# Nanobody replacements against a ribbon-helix-helix antitoxin

The target is a ribbon-helix-helix domain protein from Bacillota, the antitoxin component of a toxin-antitoxin system. The sequence used here may represent a single domain of it.

Target sequence: MMEAIYTFNGKDITMNVCLQIRAVVNIIQEQLNLSFEDAMLEFYRSETYKTLQQTENALWAESPEFITDMFFAEREGREF

The site is mostly helical, with some loop residues, and mixes hydrophobic side chains with charged ones. The binder is a nanobody (VHH).

Starting design: EVQLVESGGGLVQAGGSLRLSCVASGITSNLLWMAWYRQPPGNERDWVATIFIELTEYADSVKGRFTVSRDNAKNTLYLQMNSLEPEDTATYYCWDIQRDIWGQGTLVTVSS

Backbone model:
């Protein structure tokens, strides 16, 4: 499940987080040659996604490329 | 080009029901990741509900009263609103998150 609402420093950042998830999934989709649905499911299951959900770490404010690099490092068993 | 058009808004008495529709046009495959937002008069847009594949989530203020659903054959997202309260008065928008497009909104007015 996508989280219902995201906050950071008392501010509702839900749209920002959703757009970041979308951007990351688009990159995954392109790099793995997957449908949007399959790329989203791959990301949803990842620890990178769980980390993104914890908005206090400010990962949601990084570039989509940074978050995607984290995802692939995890997927390939590499340190990020 | 994909466009979203909401409909089904109107004036309803408190305790009543309405069903909103959001029709996607422009040849889309699936409405995978969609949300309903609402903007009360003079306020910011507030999240109402999200659907991703078969998973749904609702704002606490609408849980048990509102139900989101999707008909992929008709490229349509629905919001069934029951037990309406004056506080539900707002312009309701659908958002196709995958494509990052919004509809124009449909006004719901709930009178006491």
């Amino acid at each position: 499940m996508m989280e219902a609402i995201y906050t950071f420093n008392g501010k509702d950042i839900t749209m920002n987080v959703c757009l970041q998830i979308r951007a990351v999934v688009n990159i995954i989709q392109e790099q793995l040659n997957l449908s949007f649905e399959d790329a989203m499911l791959e990301f949803y299951r990842s620890e990178t996604y769980k980390t993104l959900q914890q908005t206090e770490n400010a990962l949601w404010a990084e570039s989509p490329e940074f978050i995607t690099d984290m995802f692939f490092a995890e997927r390939e068993g590499r340190e990020f | 080009e994909v466009q979203l058009v909401e409909s089904g808004g109107g004036l309803v008495q408190a305790g009543g029901s309405l069903r909103l529709s959001c029709v996607a046009s422009g040849i889309t495959s699936n409405l995978l990741w969609m949300a309903w937002y609402r903007q009360p008069p003079g306020n910011e847009r507030d999240w109402v509900a999200t659907i991703f594949i078969e998973l749904t989530e609702y704002a606490d203020s609408v849980k048990g009263r509102f139900t989101v659903s999707r008909d992929n054959a008709k490229n349509t997202l629905y919001l069934q609103m029951n037990s309406l309260e004056p506080e539900d008065t707002a312009t309701y928008y659908c958002w196709d998150i995958q494509r990052d497009i919004w509809g124009q909104g449909t006004l719901v007015t709930v009178s006491s």

Numbering runs sequentially along each chain and follows no antibody scheme. The target's helices contribute Met15, Cys18, Leu19, Ile21 and Arg22 in one stretch, and Phe36, Glu37, Met40, Leu41, Tyr44 and Tyr49 further along. All structures here are computer predictions, and every effect is calculated from the modelled interface rather than measured. Each mutant is built on and compared with the working design, the best sequence up to that point.

## Mutant 1: R99E

Arg99, in the binder's CDR3, only grazes target Arg22. Replacing it with glutamate has a positive predicted effect, and R99E enters the working design.

Glu99 makes the same marginal contact. Removing a positive charge near the target's arginine may help, but no salt bridge appears, and the contacts alone do not explain the gain.

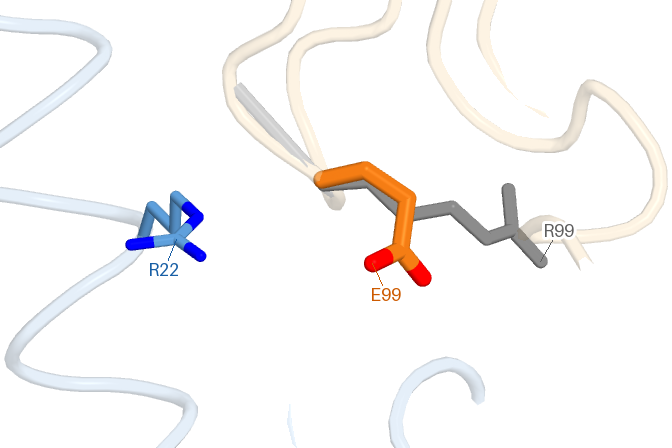
R99E beside target Arg22, with the old side chain in gray, the new one in orange and the target in blue. In every panel, a dashed line is a polar contact in that particular model; some don't hold up in repeat predictions, and the text doesn't count them.

## Mutant 2: Q98R

Arginine replaces CDR3 Gln98, which rests against target Phe36 and hydrogen-bonds through its backbone to target Arg22. The predicted effect is negative, so Gln98 stays.

Arg98 preserves both interactions, but binder Asp100 loses target Leu19 and Arg22, and binder Phe52 loses target Met2. In the framework, Tyr37 gains a hydrogen bond to the target's Met15 backbone and Trp47 meets target Thr14, while Asp60 approaches the like-charged target Glu3. The lost packing and added repulsion may outweigh the gains.

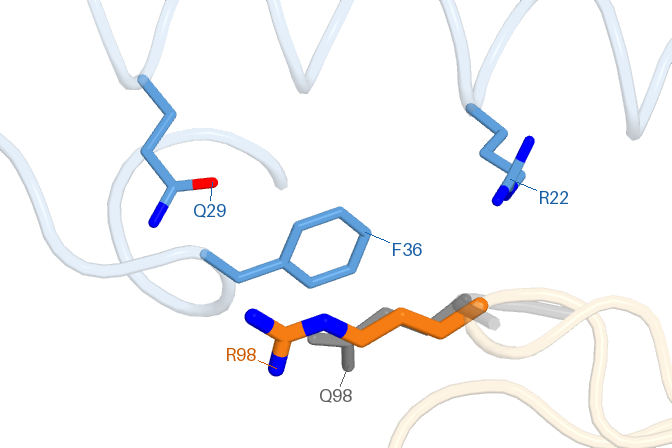
Q98R with target Arg22, Gln29 and Phe36.

## Mutant 3: N30G

Asn30 in CDR1 has no consistent contact with the target and is changed to glycine. This gives a negative predicted effect, and the replacement is dropped.

Gly30 also stays clear of the target. Binder Leu32 loses its contact with target Glu37, while binder Leu55 picks up target Met1. Glycine allows more backbone freedom and may loosen the loop that positions Leu32.

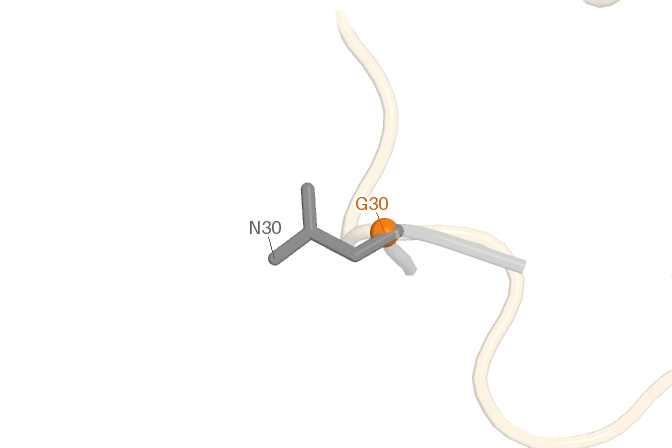
N30G, with no target residue near enough to be drawn.

## Mutant 4: W33L/E99Q

CDR1 Trp33, which lies against target Cys18, Ile21, Arg22, Phe36 and Met40, becomes leucine. CDR3 Glu99, at the fringe of target Arg22, becomes glutamine. Together they have a strongly negative predicted effect, and neither is kept.

The mutant cannot be placed reliably on the target, so there are no new contacts to interpret. Loss of the large ring is a likely cause, though this pair does not separate the replacements.

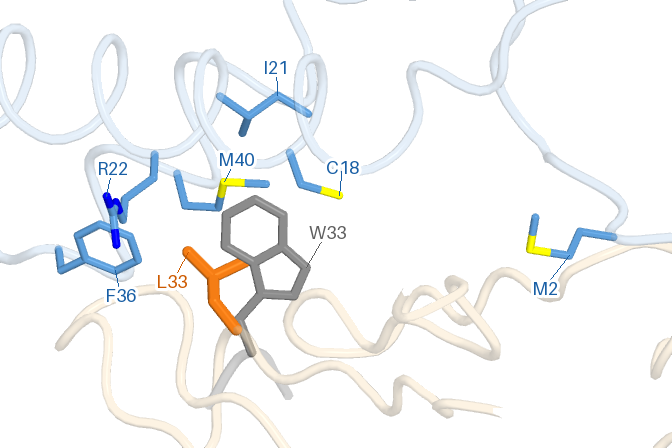
W33L from the W33L/E99Q mutant, with target Met2, Cys18, Ile21, Arg22, Phe36 and Met40.

## Mutant 5: W33L

Leucine now replaces binder Trp33 alone, at the same patch between target Cys18 and Met40. The predicted effect is again strongly negative, leaving the working design unchanged.

No dependable binding orientation emerges, so W33L is enough to cause the damage without E99Q. Leucine is hydrophobic but smaller than tryptophan and lacks a flat face, so it probably covers this patch poorly.

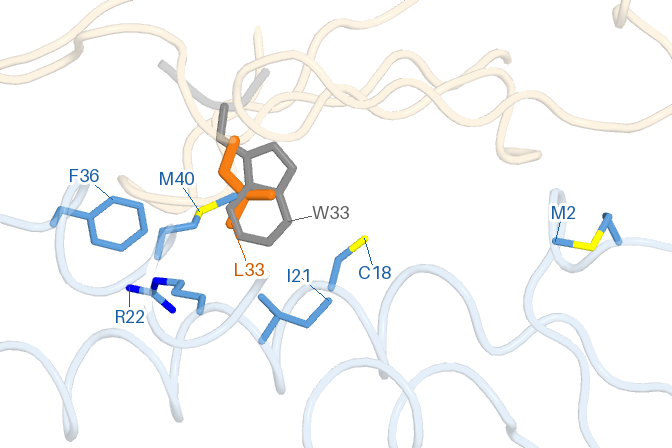
W33L among target Met2, Cys18, Ile21, Arg22, Phe36 and Met40.

## Mutant 6: W33F

Phenylalanine takes the place of binder Trp33, whose indole touches target Cys18, Ile21, Arg22, Phe36 and Met40. The result is a large negative predicted effect, and the working design keeps tryptophan.

The modelled complex is too uncertain for contacts to be assigned. In this sequence background, a smaller aromatic ring is apparently not enough to hold the binder in place.

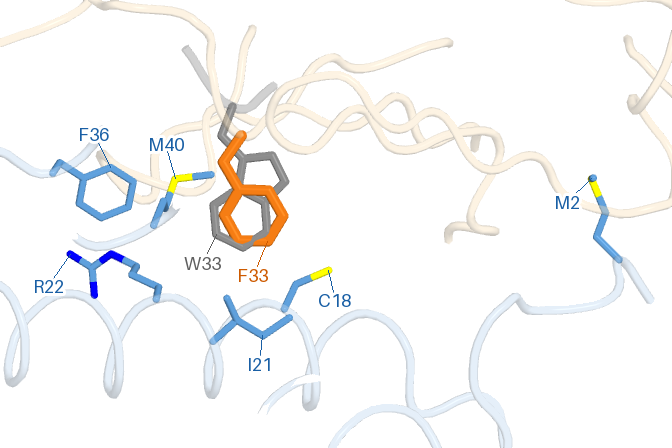
W33F with target Met2, Cys18, Ile21, Arg22, Phe36 and Met40.

## Mutant 7: L32Y

CDR1 Leu32 leans on target Phe36 and Glu37 and is replaced by tyrosine. Its predicted effect is strongly negative, so the mutant is set aside.

The prediction does not settle on a trustworthy arrangement. Tyrosine's longer, rigid side chain may fit poorly against this helix, although no reliable structure is available to show a clash.

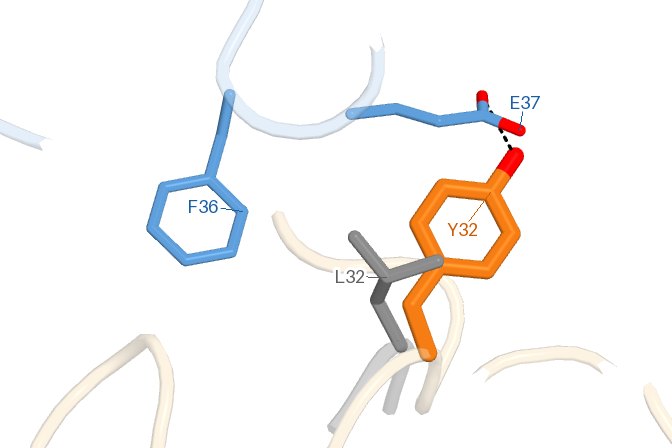
L32Y next to target Phe36 and Glu37.

## Mutant 8: D100L

Leucine replaces CDR3 Asp100, which contacts target Leu19 and Arg22. The predicted effect is negative by a wide margin, and Asp100 remains.

The binder's position becomes uncertain. Leucine might seem a good partner for target Leu19, but it removes a negative charge beside target Arg22, and that charge plausibly matters more than extra hydrophobic surface.

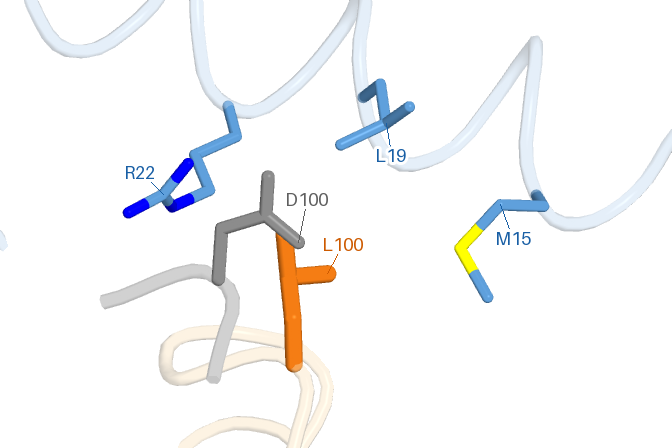
D100L with target Met15, Leu19 and Arg22.

## Mutant 9: L32N

Binder Leu32, in contact with target Phe36 and Glu37, becomes the similarly sized but polar asparagine. A negative predicted effect follows, and leucine is retained.

Asn32 loses Phe36 and only brushes Glu37. The amide seems a poor substitute for leucine's nonpolar surface against this helix.

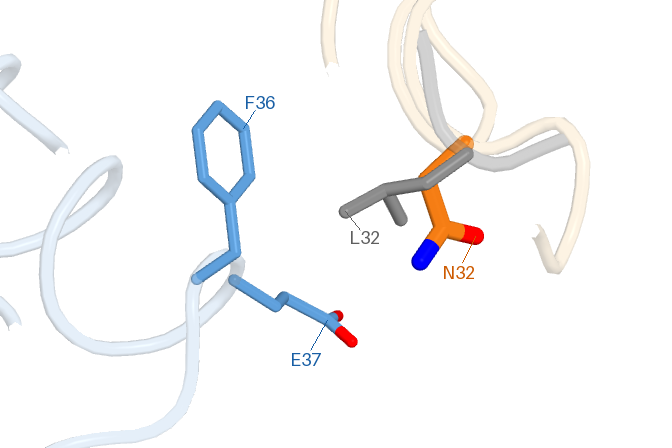
L32N beside target Phe36 and Glu37.

## Mutant 10: I97E

CDR3 Ile97 sits against target Cys18 and makes a backbone hydrogen bond to target Arg22. With glutamate in its place, the predicted effect is strongly negative, and the working design stands.

No credible placement is found for this mutant. A likely reason is the cost of burying a carboxylate against Cys18, which the nearby arginine apparently does not offset.

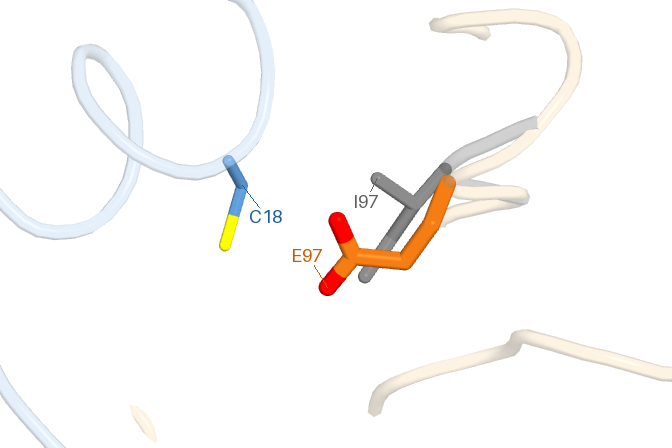
I97E laid onto the working design's pose, with target Cys18.

## Mutant 11: L32R/D100V

Arginine replaces binder Leu32, which touches target Phe36 and Glu37, and valine replaces binder Asp100, which touches target Leu19 and Arg22. The pair has a large negative predicted effect and is discarded.

The complex is too poorly defined to show whether Arg32 can pair with Glu37. Other replacements at both positions have been unfavorable, so either or both could be responsible.

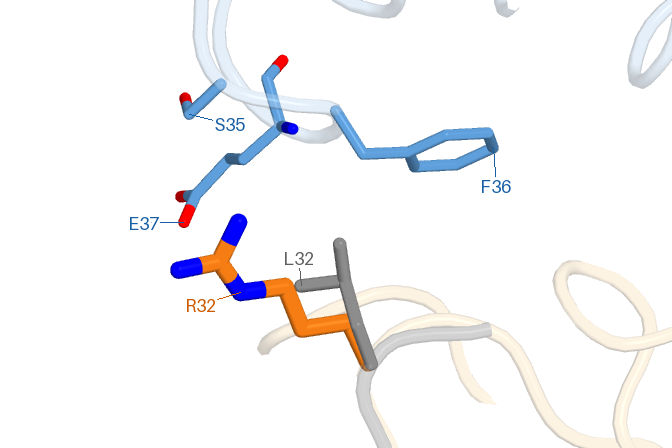
L32R from the L32R/D100V mutant, laid onto the working design's pose, with target Ser35, Phe36 and Glu37.

## Mutant 12: L55N

Leu55 in CDR2 makes no persistent target contact and is changed to asparagine. Here the predicted effect is positive, and the working design becomes L55N/R99E.

Asn55 has no steady partner either, so the contacts leave the gain unexplained. A polar residue may simply suit this loop position better than an unpartnered hydrophobic one.

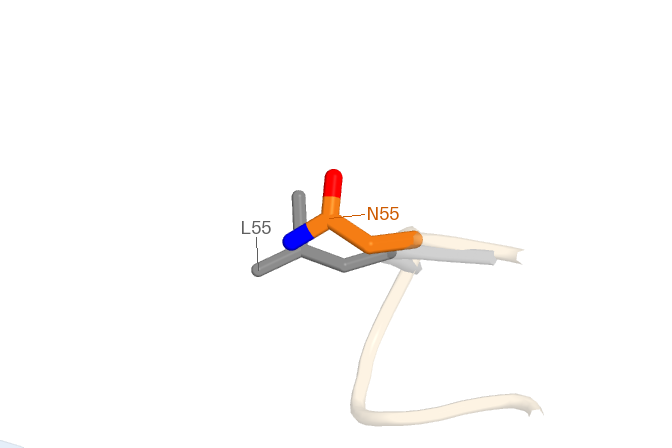
L55N, with no target residue within drawing distance.

## Mutant 13: L32N/W33L

Adjacent CDR1 residues change together, Leu32 to asparagine and Trp33 to leucine. In the working design, Leu32 touches target Glu37, and Trp33 covers target Met2, Cys18, Ile21, Arg22, Phe36 and Met40. The combined predicted effect is negative, and neither replacement is carried forward.

The binder shifts on the target. Asn32 still meets Glu37, but Leu33 retains only Phe36 and Met40. In CDR2, Ile53 gains target Met40 and Leu41, Glu57 moves from target Ala4 to Ile5, and Phe52 loses target Met2. Reduced coverage of Cys18 and Ile21 may contribute to the decline, though the replacements are not separated in this background.

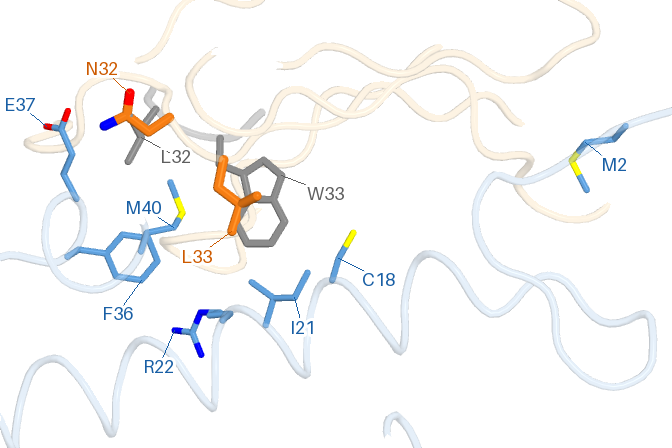
L32N/W33L with target residues including Cys18, Ile21, Phe36, Glu37 and Met40.

## Mutant 14: W33F

Phenylalanine replaces binder Trp33, this time with Asn55 present. The tryptophan contacts target Met2, Cys18, Ile21, Arg22, Phe36 and Met40. The predicted effect is positive, making W33F/L55N/R99E the working design.

The binder settles into a shifted position, with Phe33 on Cys18, Ile21 and Met40. Binder Leu32 gains target Met40, binder Trp47 gains target Thr14, and binder Phe52 trades target Met2 for Ile21. Binder Glu57 loses target Ala4.

The smaller ring may let its neighbors close in on the hydrophobic patch. The same replacement is strongly negative in mutant 6, which differs only at position 55. Its predicted benefit therefore depends on L55N, although the contacts do not reveal why.

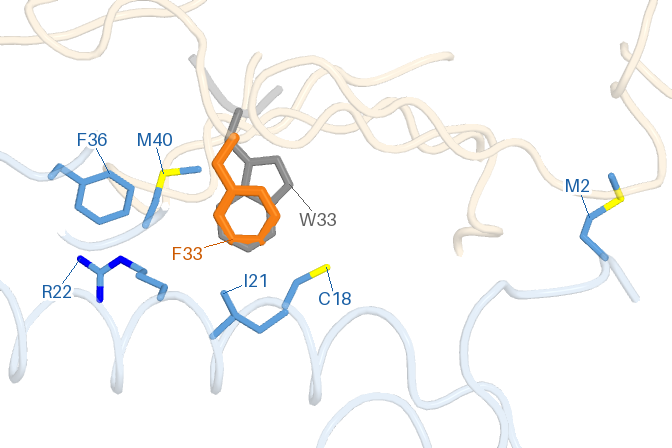
W33F shown against target Met2, Cys18, Ile21, Arg22, Phe36 and Met40.

## Mutant 15: I97V/E99R

In CDR3, Ile97 is shortened to valine and Glu99 returns to the original arginine. Ile97 contacts target Cys18 and hydrogen-bonds through its backbone to target Arg22, which Glu99 only skims. This combination has a positive predicted effect, and both replacements join the working design.

Val97 keeps isoleucine's interactions, while Arg99 has no stable target contact. Binder Trp47 exchanges target Ala4 for Tyr6, binder Ile53 reaches target Tyr44, and binder Asn55 forms a hydrogen bond to target Tyr49. These additions may account for the gain, but neither replacement can be credited alone. The return of arginine suggests that position 99 has no fixed need for a negative charge.

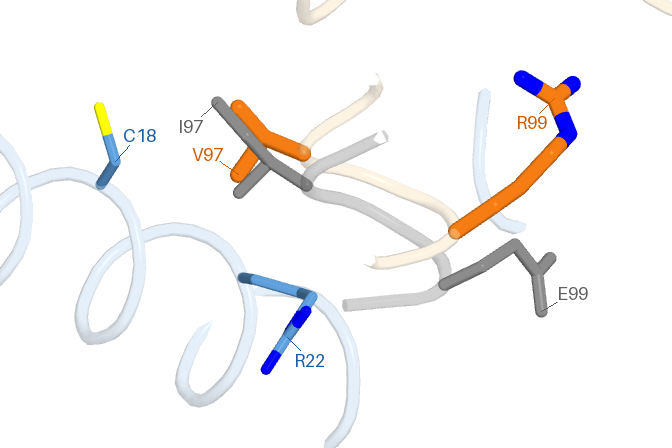
I97V/E99R with target Cys18 and Arg22.

## Mutant 16: F52Y

CDR2 Phe52 lies among target Ile21, Met40, Tyr44 and Tyr49, and tyrosine adds a hydroxyl to its ring. The predicted effect is strongly negative, so Phe52 is kept.

Tyr52 retains Met40, Tyr44 and Tyr49 but loses Ile21, and binder Trp47 loses target Tyr6. The hydroxyl probably brings unwanted bulk and polarity into a close-fitting hydrophobic site.

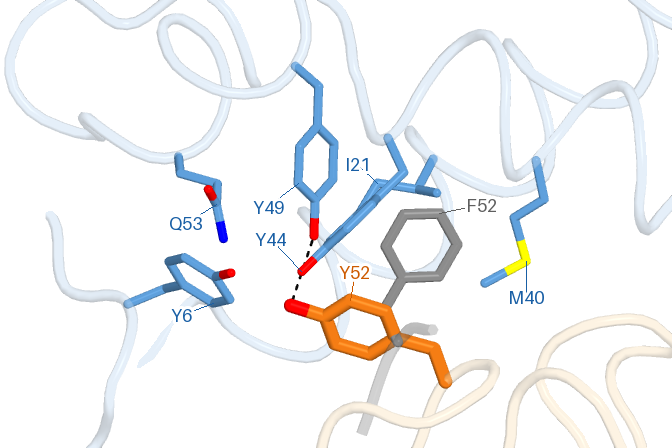
F52Y with target Tyr6, Ile21, Met40, Tyr44, Tyr49 and Gln53.

## The resulting design: W33F/L55N/I97V

The best design overall is mutant 15. With position 99 back to arginine, it differs from the start by W33F/L55N/I97V. The net predicted effect is strongly positive, and the interface is modelled with confidence.

Final sequence: EVQLVESGGGLVQAGGSLRLSCVASGITSNLLFMAWYRQPPGNERDWVATIFIENTEYADSVKGRFTVSRDNAKNTLYLQMNSLEPEDTATYYCWDVQRDIWGQGTLVTVSS

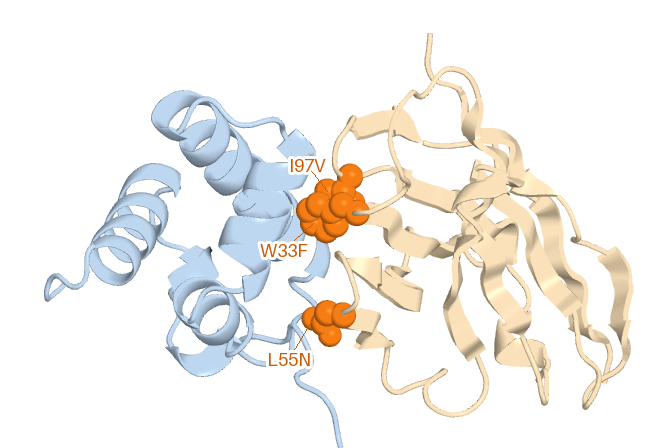
The whole final complex, with the target in pale blue, the binder in pale orange and the W33F/L55N/I97V side chains as orange spheres.

## What this target wants from a binder

The predictions favor a hydrophobic center over target Cys18, Ile21 and Met40, built around aromatic rings at binder positions 33 and 52. Phenylalanine is preferred to tyrosine at 52. At 33 it beats tryptophan only once Asn55 is present. Binder Leu32 and Ile53 extend this surface along the target helix from Glu37 to Tyr44.

In CDR3, the models favor a branched nonpolar residue at 97, valine or isoleucine, against target Cys18, with its backbone bonded to target Arg22. They also favor binder Gln98 beside target Phe36, and binder Asp100, which forms a salt bridge with Arg22 in the final model. At the rim, binder position 55 does better as asparagine, which can reach target Tyr49, while position 99 accommodates either charge.

Binder Tyr37, Trp95 and Trp102 gather around target Met15, and binder Trp47 covers target Ile5, Tyr6 and Thr14. These positions are never varied, so their importance is inferred from contacts alone.

The predictions argue against leucine at binder position 33, a hydroxyl on the ring at 52, glutamate at 97 and a hydrophobic substitute for Asp100. They also disfavor tyrosine or asparagine at 32, arginine at 98 and glycine at 30.